An antibody Fv against a helical face of a pentatricopeptide repeat protein

An aspartate stands out on one face of the target, a pentatricopeptide repeat-containing protein from the Pentapetalae group of plants. It lies on a helix beside two tryptophans and a phenylalanine, so a binder meets a charged group and an aromatic surface side by side. All structures and outcomes here come from computer prediction, and none has been tested by experiment.

Target sequence: MHARCGEMRFARKAIGLFMEMGEEGFEPDEMTLVSVLGACGDLGDLGLGRWVDWFVVDKKMEVNSYVGSALIDMYGKCGDLISARRVFDSMPNKDVVTWNAFITG

Starting antibody Fv: VH: QVQLQQSDAELVKPGASVKISCKASGYTFTSYSIHWAKQKPEQGLEWIGYISPSDGETKYNEKFKGKATLTADKSSSTAYMQLNSLTSEDSAVYFCKRSFWKHWGQGTTLTVSS VL: DIQMTQSPASLSVSVGETVTITCRASENIDGMLAWYQQKQGKSPQLLVYAASYLLDGVPSRFSGSGSGTQYSLKINSLQSEDFGSYYCQHGYDLPLTFGGGTRLEIK

Modelled complex:
């Protein structure tokens, strides 16, 4: 219980920083996106997770193994296996981390 | 710091065209889509469409296809919406908005009168 | 197209009361919903994104909730500066339709 409460506080902090960066005109990098997607998965927040997914599409970012695996993991934790499969199928390069994220979802 | 500055109010005759501008500053213009919305007096908001400035991709609400044309000029960091074949139904305030974040333009009032 | 049915259309309330505004989507939107406040003659201002995330600087008396097709914006202990119009908008699929709006008026 206490450890899980701490994880949720860190997850909400990551989301808050992501939103603040965008509001101030800064561009989130891959590590920020991975952290936010991890937070969405930890919180079970599919709405915000899909919001971040749309952000990736809007910026025309290539879905590499880092961002792609984070998306797959987030969707799996939120119970959206159709979207997890869509992301998996769309990735040009799949490594062990990508396959592990999909399987655990 | 992020700002979207829209062009001034327009008074036009039916059948004319108008081009409304939305100049962006305080962020990398090509990183975010610009959305447009219409608000008639005493009515709600309608989503018109968006343009991605990086490659010029546009998507439109079917209701506004043929009425609105969205363009963007990377060199001036400005998005444009052209409205064609104007009628009194096009009289409204038009807003631009940066995707995902809080930033809206101040609105451009269009009045179409005979 | 996903239809957003917002209610009530208007509401007269007193300062200090608690208000709840609802938006119903015609299909699941997975929490991809924003709430805006609009003062007369001004641009809409984002209050809540992703159904429940409060934008920095928005008073904590505002809260958003909901999932699937049912969403709510709650204003506890209403203040005089809270009067105006409120809109929801989904971000799930194109077109990104708005709710019909709620005009919140002082009693």
């Amino acid at each position: 219980m206490h450890a899980r409460c701490g994880e949720m506080r860190f997850a909400r902090k990551a989301i808050g920083l992501f939103m603040e960066m965008g509001e101030e005109g800064f561009e989130p990098d891959e590590m920020t996106l991975v952290s936010v997607l991890g937070a969405c998965g930890d919180l079970g927040d599919l709405g915000l997770g899909r919001w971040v997914d749309w952000f990736v599409v809007d910026k025309k970012m290539e879905v590499n193994s880092y961002v792609g695996s984070a998306l797959i993991d987030m969707y799996g934790k939120c119970g959206d296996l159709i979207s997890a499969r869509r992301v998996f199928d769309s990735m040009p390069n799949k490594d062990v981390v990508t396959w592990n994220a999909f399987i655990t979802g | 710091q992020v700002q979207l500055q829209q062009s001034d109010a327009e008074l036009v005759k039916p059948g004319a065209s108008v081009k409304i501008s939305c100049k962006a500053s305080g962020y990398t213009f090509t990183s975010y889509s610009i959305h447009w919305a219409k608000q008639k007096p005493e009515q709600g908001l309608e989503w018109i469409g968006y343009i991605s400035p990086s490659d010029g991709e546009t998507k439109y609400n079917e209701k506004f296809k043929g009425k609105a044309t969205l363009t963007a000029d990377k060199s001036s960091s400005t998005a444009y919406m052209q409205l064609n074949s104007l009628t009194s139904e096009d009289s409204a305030v038009y807003f631009c908005k940066r995707s995902f974040w809080k930033h809206w333009g101040q609105g451009t009032t269009l009045t179409v009168s005979s | 197209d996903i239809q957003m049915t917002q209610s009530p259309a208007s509401l007269s309330v007193s300062v200090g009361e608690t208000v709840t505004i609802t938006c119903r989507a015609s299909e699941n939107i997975d929490g991809m919903l924003a709430w805006y406040q609009q003062k007369q003659g001004k641009s809409p201002q984002l209050l809540v994104y992703a159904a429940s995330y409060l934008l920095d600087g928005v008073p904590s008396r505002f809260s958003g909730s909901g999932s699937g097709t049912q969403y709510s914006l709650k204003i506890n202990s209403l203040q005089s500066e809270d009067f105006g119009s409120y809109y929801c908008q989904h971000g799930y699929d194109l077109p990104l339709t708005f709710g019909g709006g709620t005009r919140l008026e002082i009693k």

Residues are numbered sequentially along each chain, without an antibody numbering scheme. The aspartate is target D58, and its aromatic neighbors are W51, W54 and F55. In the starting design, heavy-chain S33 and S99 hydrogen bond to D58, while heavy-chain F100 and W101 in CDR-H3 cover the aromatic patch and nearby target F18, M19 and G22. The light chain lies over target L48 and R50. Each variant is made from the best design so far and compared with it.

Light-chain Y53→F is predicted to leave binding about the same. The tyrosine in CDR-L2 rests on target I15 and L48 and hydrogen bonds to target D45. Phenylalanine keeps the hydrophobic contacts and lets go of D45, which suggests that the hydroxyl adds little. The edit is not kept.

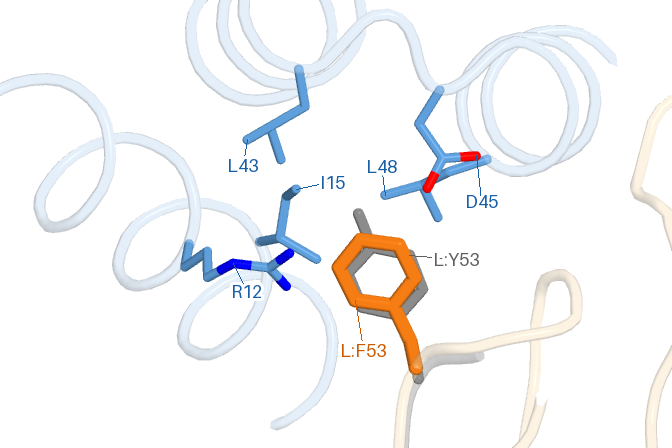
Light-chain Y53→F near target I15, D45 and L48, with the old side chain in gray, the new one in orange and target residues in blue. In every panel, a dashed line is a polar contact in that particular model; the text follows the consensus of the predictions, so the two can differ.

Heavy-chain F100→G/heavy-chain W101→L/light-chain L55→A is predicted to destabilize the complex severely. The original rings cover the target's aromatic patch and M19, and the light-chain leucine touches target E23. The variant has no reliable placement on the target. Removing so much hydrophobic surface is a plausible cause, although the edits cannot be judged separately.

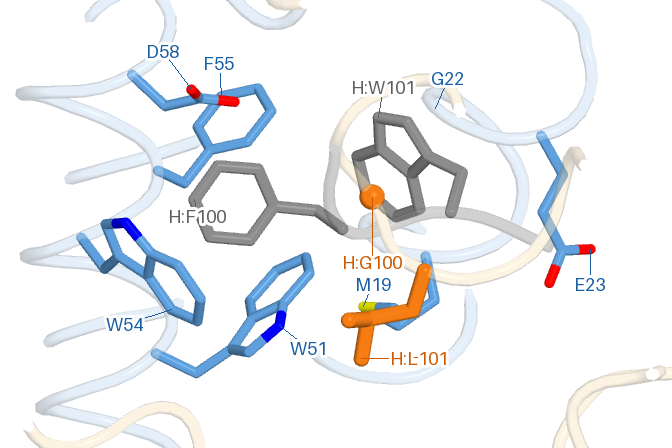
Heavy-chain F100→G and W101→L with target M19, W51, W54, F55 and D58.

With heavy-chain S99→I, expected binding is essentially unchanged. This CDR-H3 position trades a hydrogen bond to target D58 for contact with target W54, while neighboring heavy-chain F100 loses touch with target F55 and D58. The gains and losses appear to cancel, and the serine stays.

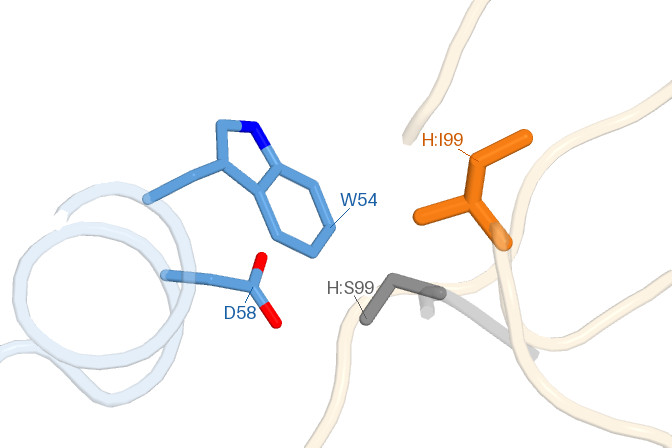
Heavy-chain S99→I beside target W54 and D58.

Heavy-chain S99→W/light-chain L55→A/light-chain Y92→F is expected neither to help nor to hurt. The tryptophan gives up the bond to target D58 and reaches target W51, and heavy-chain F100 loses much of its packing. The alanine no longer reaches target E23, while the phenylalanine lies against target R50 as the tyrosine did. The set is tolerated but not retained.

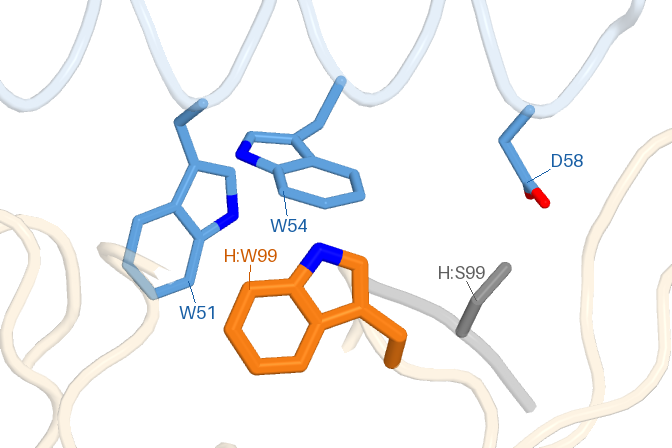
Heavy-chain S99→W among target W51, W54 and D58.

Weaker binding is predicted for heavy-chain S33→Q/light-chain G31→Q/light-chain L55→Y. The serine in CDR-H1 holds target D58 through both backbone and side chain, the glycine grazes target G47, and the leucine meets target E23. Every replacement is larger, so crowding is possible, but the modelled arrangement is too uncertain to show it.

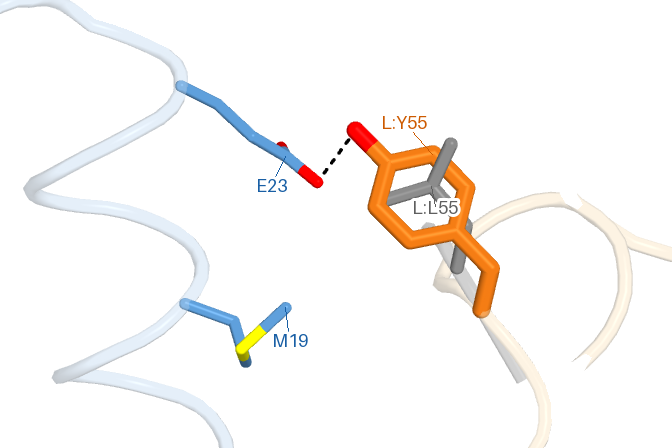
Light-chain L55→Y near target M19 and E23.

Heavy-chain Y27→G/light-chain D30→R/light-chain Y53→I is expected to hurt badly. The tyrosines had rested on target G25 and on target I15 and L48, and the aspartate in CDR-L1 had formed a salt bridge with target R50. No dependable structure emerges. An arginine facing R50 would turn attraction into repulsion, though the lost rings may also matter.

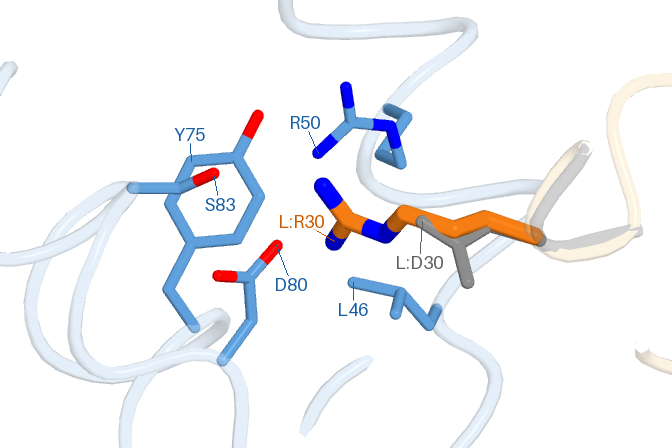
Light-chain D30→R, laid onto the earlier design's pose, with target L46, R50 and D80.

The prediction for heavy-chain F100→Y/light-chain Y49→T/light-chain A50→M is a less stable complex. Together these edits add a hydroxyl at the target's aromatic patch, remove a framework ring from target M19 and L48, and lengthen a small side chain lying against L48. The variant's position on the target is uncertain, so its contacts cannot identify the cause.

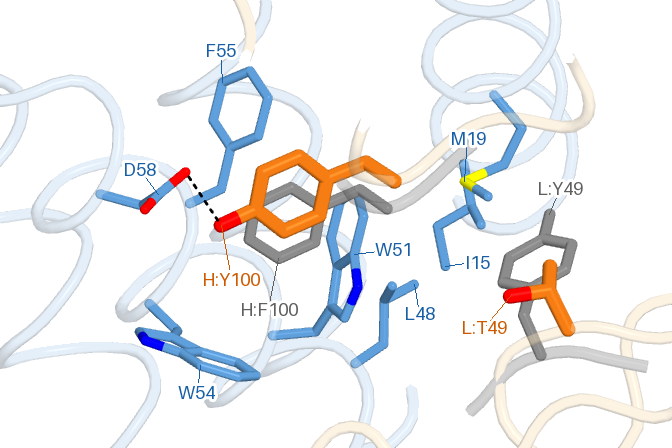
Heavy-chain F100→Y and light-chain Y49→T with target M19, L48, W51, W54 and F55.

Heavy-chain Y27→L/heavy-chain S52→H/heavy-chain W101→F is predicted to strengthen binding. The serine in CDR-H2 hardly reached the target, whereas histidine hydrogen bonds to the backbone of target D58 and lies against D58 and K60. Phenylalanine keeps the tryptophan's contacts with target M19, G22 and F55, exchanging F18 for E23, and the leucine leaves target G25. The histidine's reach and the smaller ring's fit are both possible reasons for the gain. All three edits are carried forward in the new best design so far.

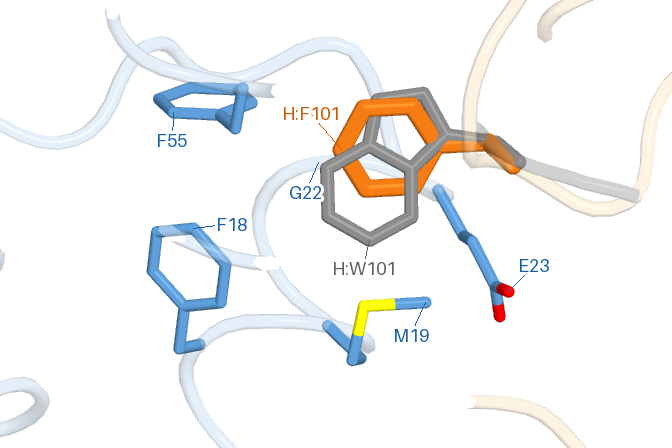
Heavy-chain W101→F among target F18, M19, G22, E23 and F55.

A large loss of predicted stability follows heavy-chain S31→K/heavy-chain F101→V/light-chain Y53→L. Lysine replaces a hydrogen bond to target E27 with salt bridges to E24 and E27, but also approaches the positive target K59. Valine only brushes the surface that phenylalanine covered, and leucine loses target I15 and D45. Elsewhere, CDR-H3 loses hydrogen bonds to target E23 and D58. The new salt bridges evidently do not offset the other changes.

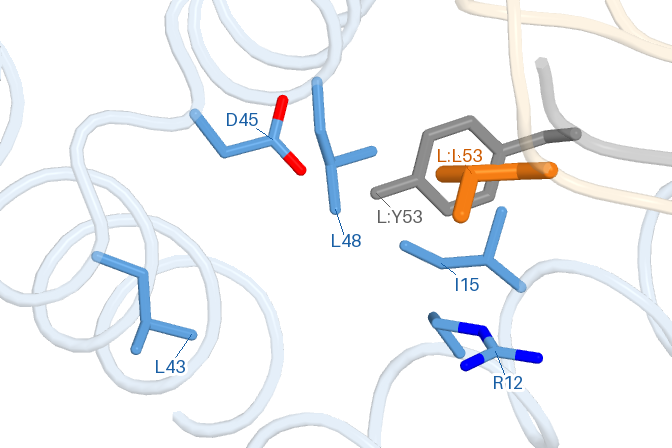
Light-chain Y53→L near target R12, I15, D45 and L48.

Heavy-chain S31→R/heavy-chain E57→H/light-chain G91→L is expected to hurt. Arginine drops the serine's hydrogen bond to target E27 and sits near the like charge of target K59, while histidine forfeits the salt bridge with target K60. The leucine gains contact with target W51, apparently too little to make up for the poorer charge pairing.

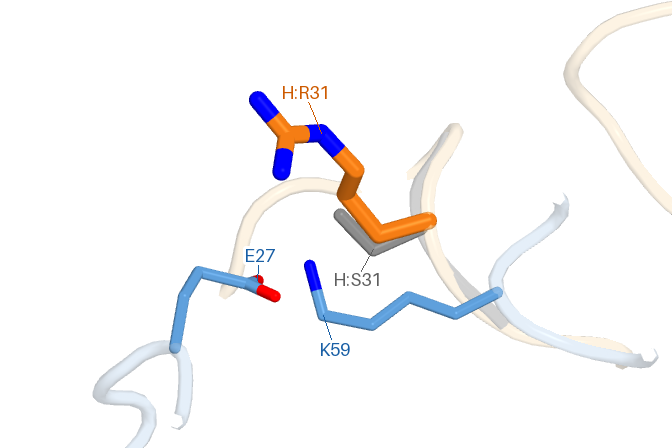
Heavy-chain S31→R near target E27 and K59.

Binding is also predicted to weaken with heavy-chain Y32→K/light-chain Y49→F/light-chain L55→I. Lysine gives up the tyrosine's contacts with target E27 and K59, but forms a salt bridge with target D58 and a hydrogen bond to the backbone of target F55. The phenylalanine loses target I15, and the isoleucine still touches target E23. These mixed changes offer no clear explanation for the decline.

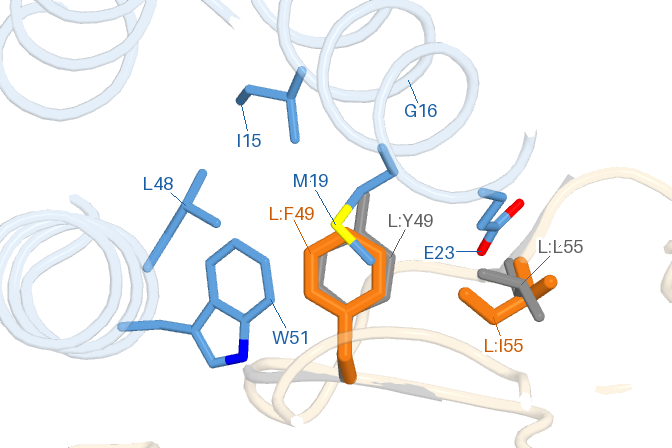
Light-chain Y49→F and L55→I with target I15, M19, E23, L48 and W51.

Heavy-chain Y32→F/heavy-chain S99→I/light-chain Y49→I is predicted to stabilize the complex. The phenylalanine withdraws from target E27, F55 and K59. Heavy-chain I99 again exchanges the bond to target D58 for packing against W54, and light-chain I49 keeps target M19 and W51 while releasing I15 and L48. Nearby, heavy-chain F101 gains target F18, and heavy-chain V2 and L27 reach target E24 and G25. Since S99→I alone was neutral in the starting design, the benefit probably depends on the other changes. This variant becomes the best design so far.

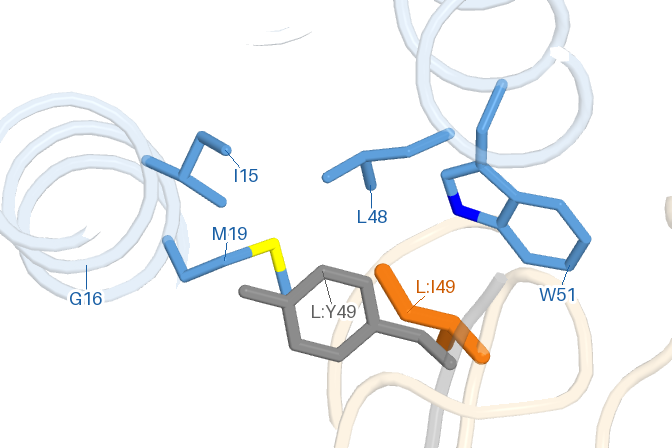
Light-chain Y49→I near target I15, M19, L48 and W51.

For heavy-chain S33→Y/heavy-chain H52→Q/light-chain D30→L, predicted binding is much weaker. The edits replace the serine and histidine that hydrogen bond to target D58, along with the aspartate paired with target R50. The variant cannot be placed with confidence. Disturbing polar anchors on both chains at once could account for this, with the share of each unknown.

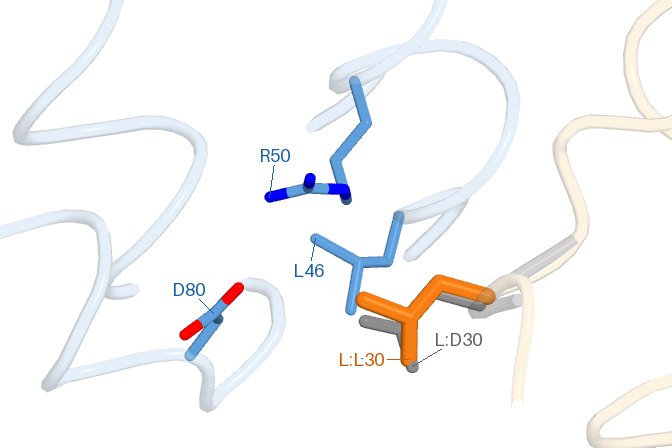
Light-chain D30→L beside target L46, R50 and D80.

Heavy-chain F101→Y, made alone, is predicted to destabilize the complex. The ring keeps target G22, E23 and F55 and picks up W51, but leaves F18 and M19. The added hydroxyl finds no hydrogen-bonding partner on the target, and it probably displaces the ring from the nonpolar surface that suits phenylalanine.

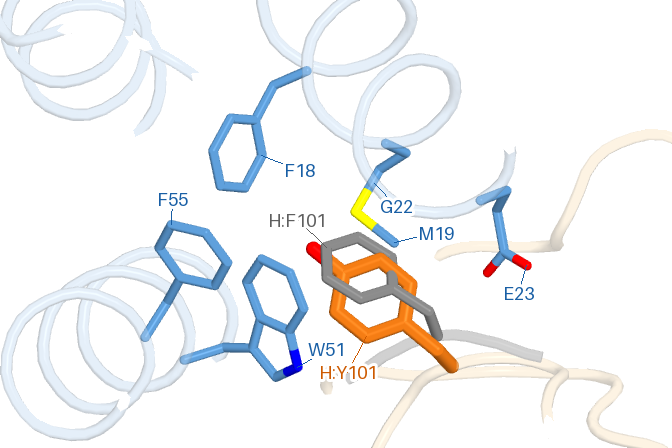
Heavy-chain F101→Y among target F18, M19, G22, W51 and F55.

Heavy-chain D55→W/light-chain G31→T/light-chain Y92→A is expected to hurt. Tryptophan still lies against target K60 but cannot form the aspartate's salt bridge. The threonine skims target G47 as glycine did, and the alanine loses a marginal contact with target R50. The missing charge pair is a reasonable suspect, although heavy-chain K102 also loses a hydrogen bond to target E23.

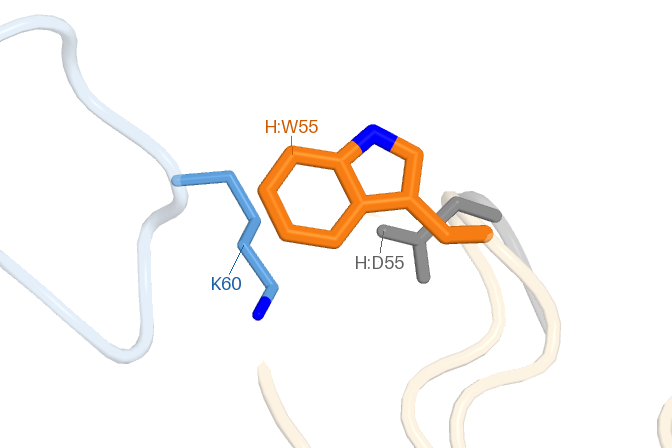
Heavy-chain D55→W beside target K60.

The complex is predicted to be far less stable with heavy-chain S33→D/heavy-chain D55→G/heavy-chain F101→Y. Aspartate loses the serine's hydrogen bonds to target D58, a group it would tend to repel, and glycine abandons target K60. Tyrosine, already unfavorable alone, retains only target G22 and E23. Heavy-chain H52 and E57 also lose their bonds to target D58 and K60, so the disruption seems to spread through this polar cluster.

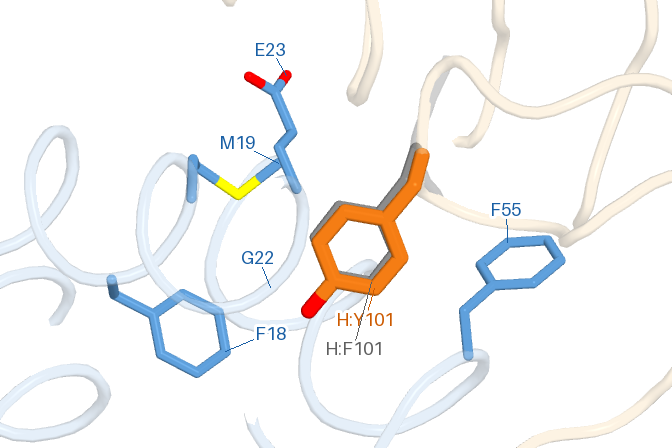
Heavy-chain F101→Y with target F18, M19, G22, E23 and F55.

The single edit heavy-chain F100→V is expected to help. Phenylalanine lay against target W51, W54, F55 and D58. Valine keeps W54 and F55, adds target F18, and forms a hydrogen bond to target W51 through its own backbone, while heavy-chain I99 takes over the contact with D58. A compact branched side chain may let the loop sit more snugly among the target's rings. The edit is kept, giving a new best design so far.

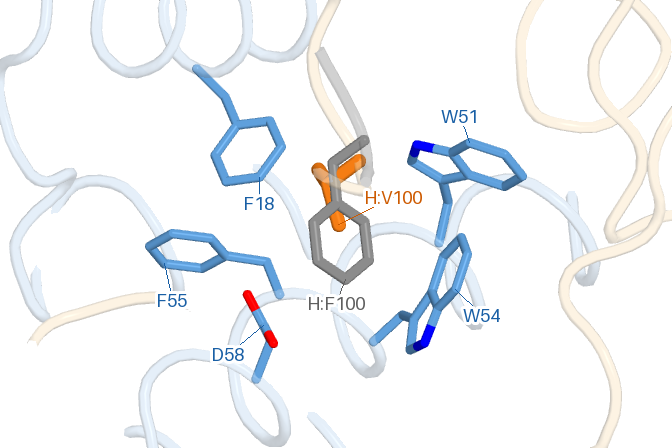
Heavy-chain F100→V among target F18, W51, W54, F55 and D58.

Light-chain A50→N is predicted to weaken binding sharply. The alanine in CDR-L2 fits against target G47, L48 and W51. Asparagine gains hydrogen bonds to target D45 and the backbone of L48, yet loses G47 and W51, and several heavy-chain contacts slip as well. A larger, polar group seems to cost more in fit than its hydrogen bonds return.

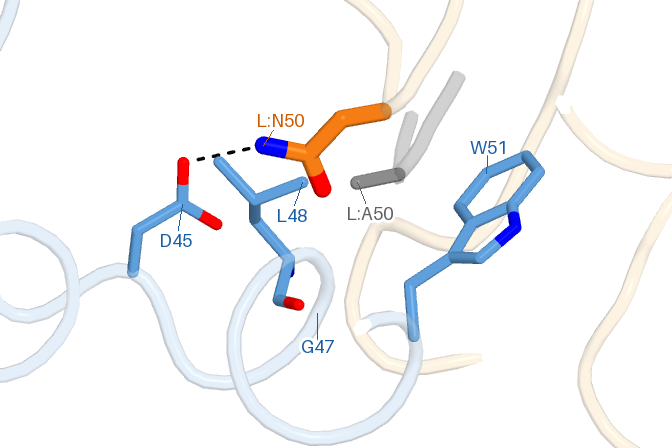
Light-chain A50→N near target D45, G47, L48 and W51.

The best design overall is the variant that introduced heavy-chain F100→V. It carries heavy-chain Y27→L/Y32→F/S52→H/S99→I/F100→V/W101→F and light-chain Y49→I. Its interface is modelled with confidence, and it is predicted to bind much more strongly than the starting design.

Final antibody Fv: VH: QVQLQQSDAELVKPGASVKISCKASGLTFTSFSIHWAKQKPEQGLEWIGYIHPSDGETKYNEKFKGKATLTADKSSSTAYMQLNSLTSEDSAVYFCKRIVFKHWGQGTTLTVSS VL: DIQMTQSPASLSVSVGETVTITCRASENIDGMLAWYQQKQGKSPQLLVIAASYLLDGVPSRFSGSGSGTQYSLKINSLQSEDFGSYYCQHGYDLPLTFGGGTRLEIK

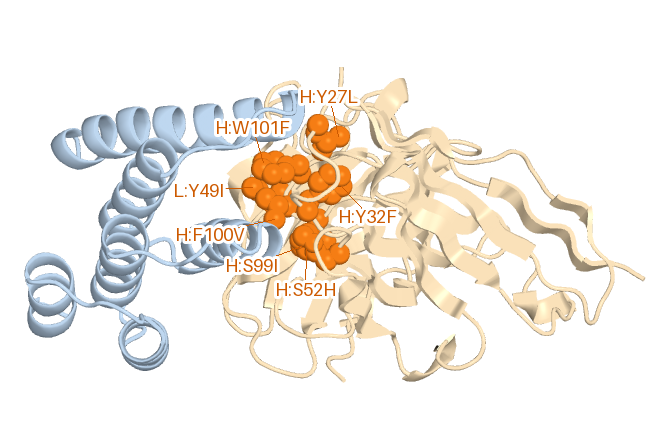
The whole final complex, with the target in pale blue, the binder in pale orange and side chains that differ from the start as orange spheres.

Against this target, the predictions favor a closely fitted nonpolar center over F18, M19, W51, W54 and F55. Single edits give the clearest evidence: valine is preferred to phenylalanine at heavy-chain 100, phenylalanine to tyrosine at heavy-chain 101, and alanine to asparagine at light-chain 50. Isoleucines at heavy-chain 99 and light-chain 49 fit alongside them, while either tyrosine or phenylalanine serves at light-chain 53.

Around that center, the favored designs have serine at heavy-chain 33 and histidine at heavy-chain 52 for target D58, serine at heavy-chain 31 for target E27, acidic residues at heavy-chain 55 and 57 for target K60, and aspartate at light-chain 30 for target R50. These preferences rest on combined edits and are less certain. The predictions argue against placing like charges near target R50, D58 or K59, removing the ring at heavy-chain 101, or gaining a polar contact at the expense of the central fit.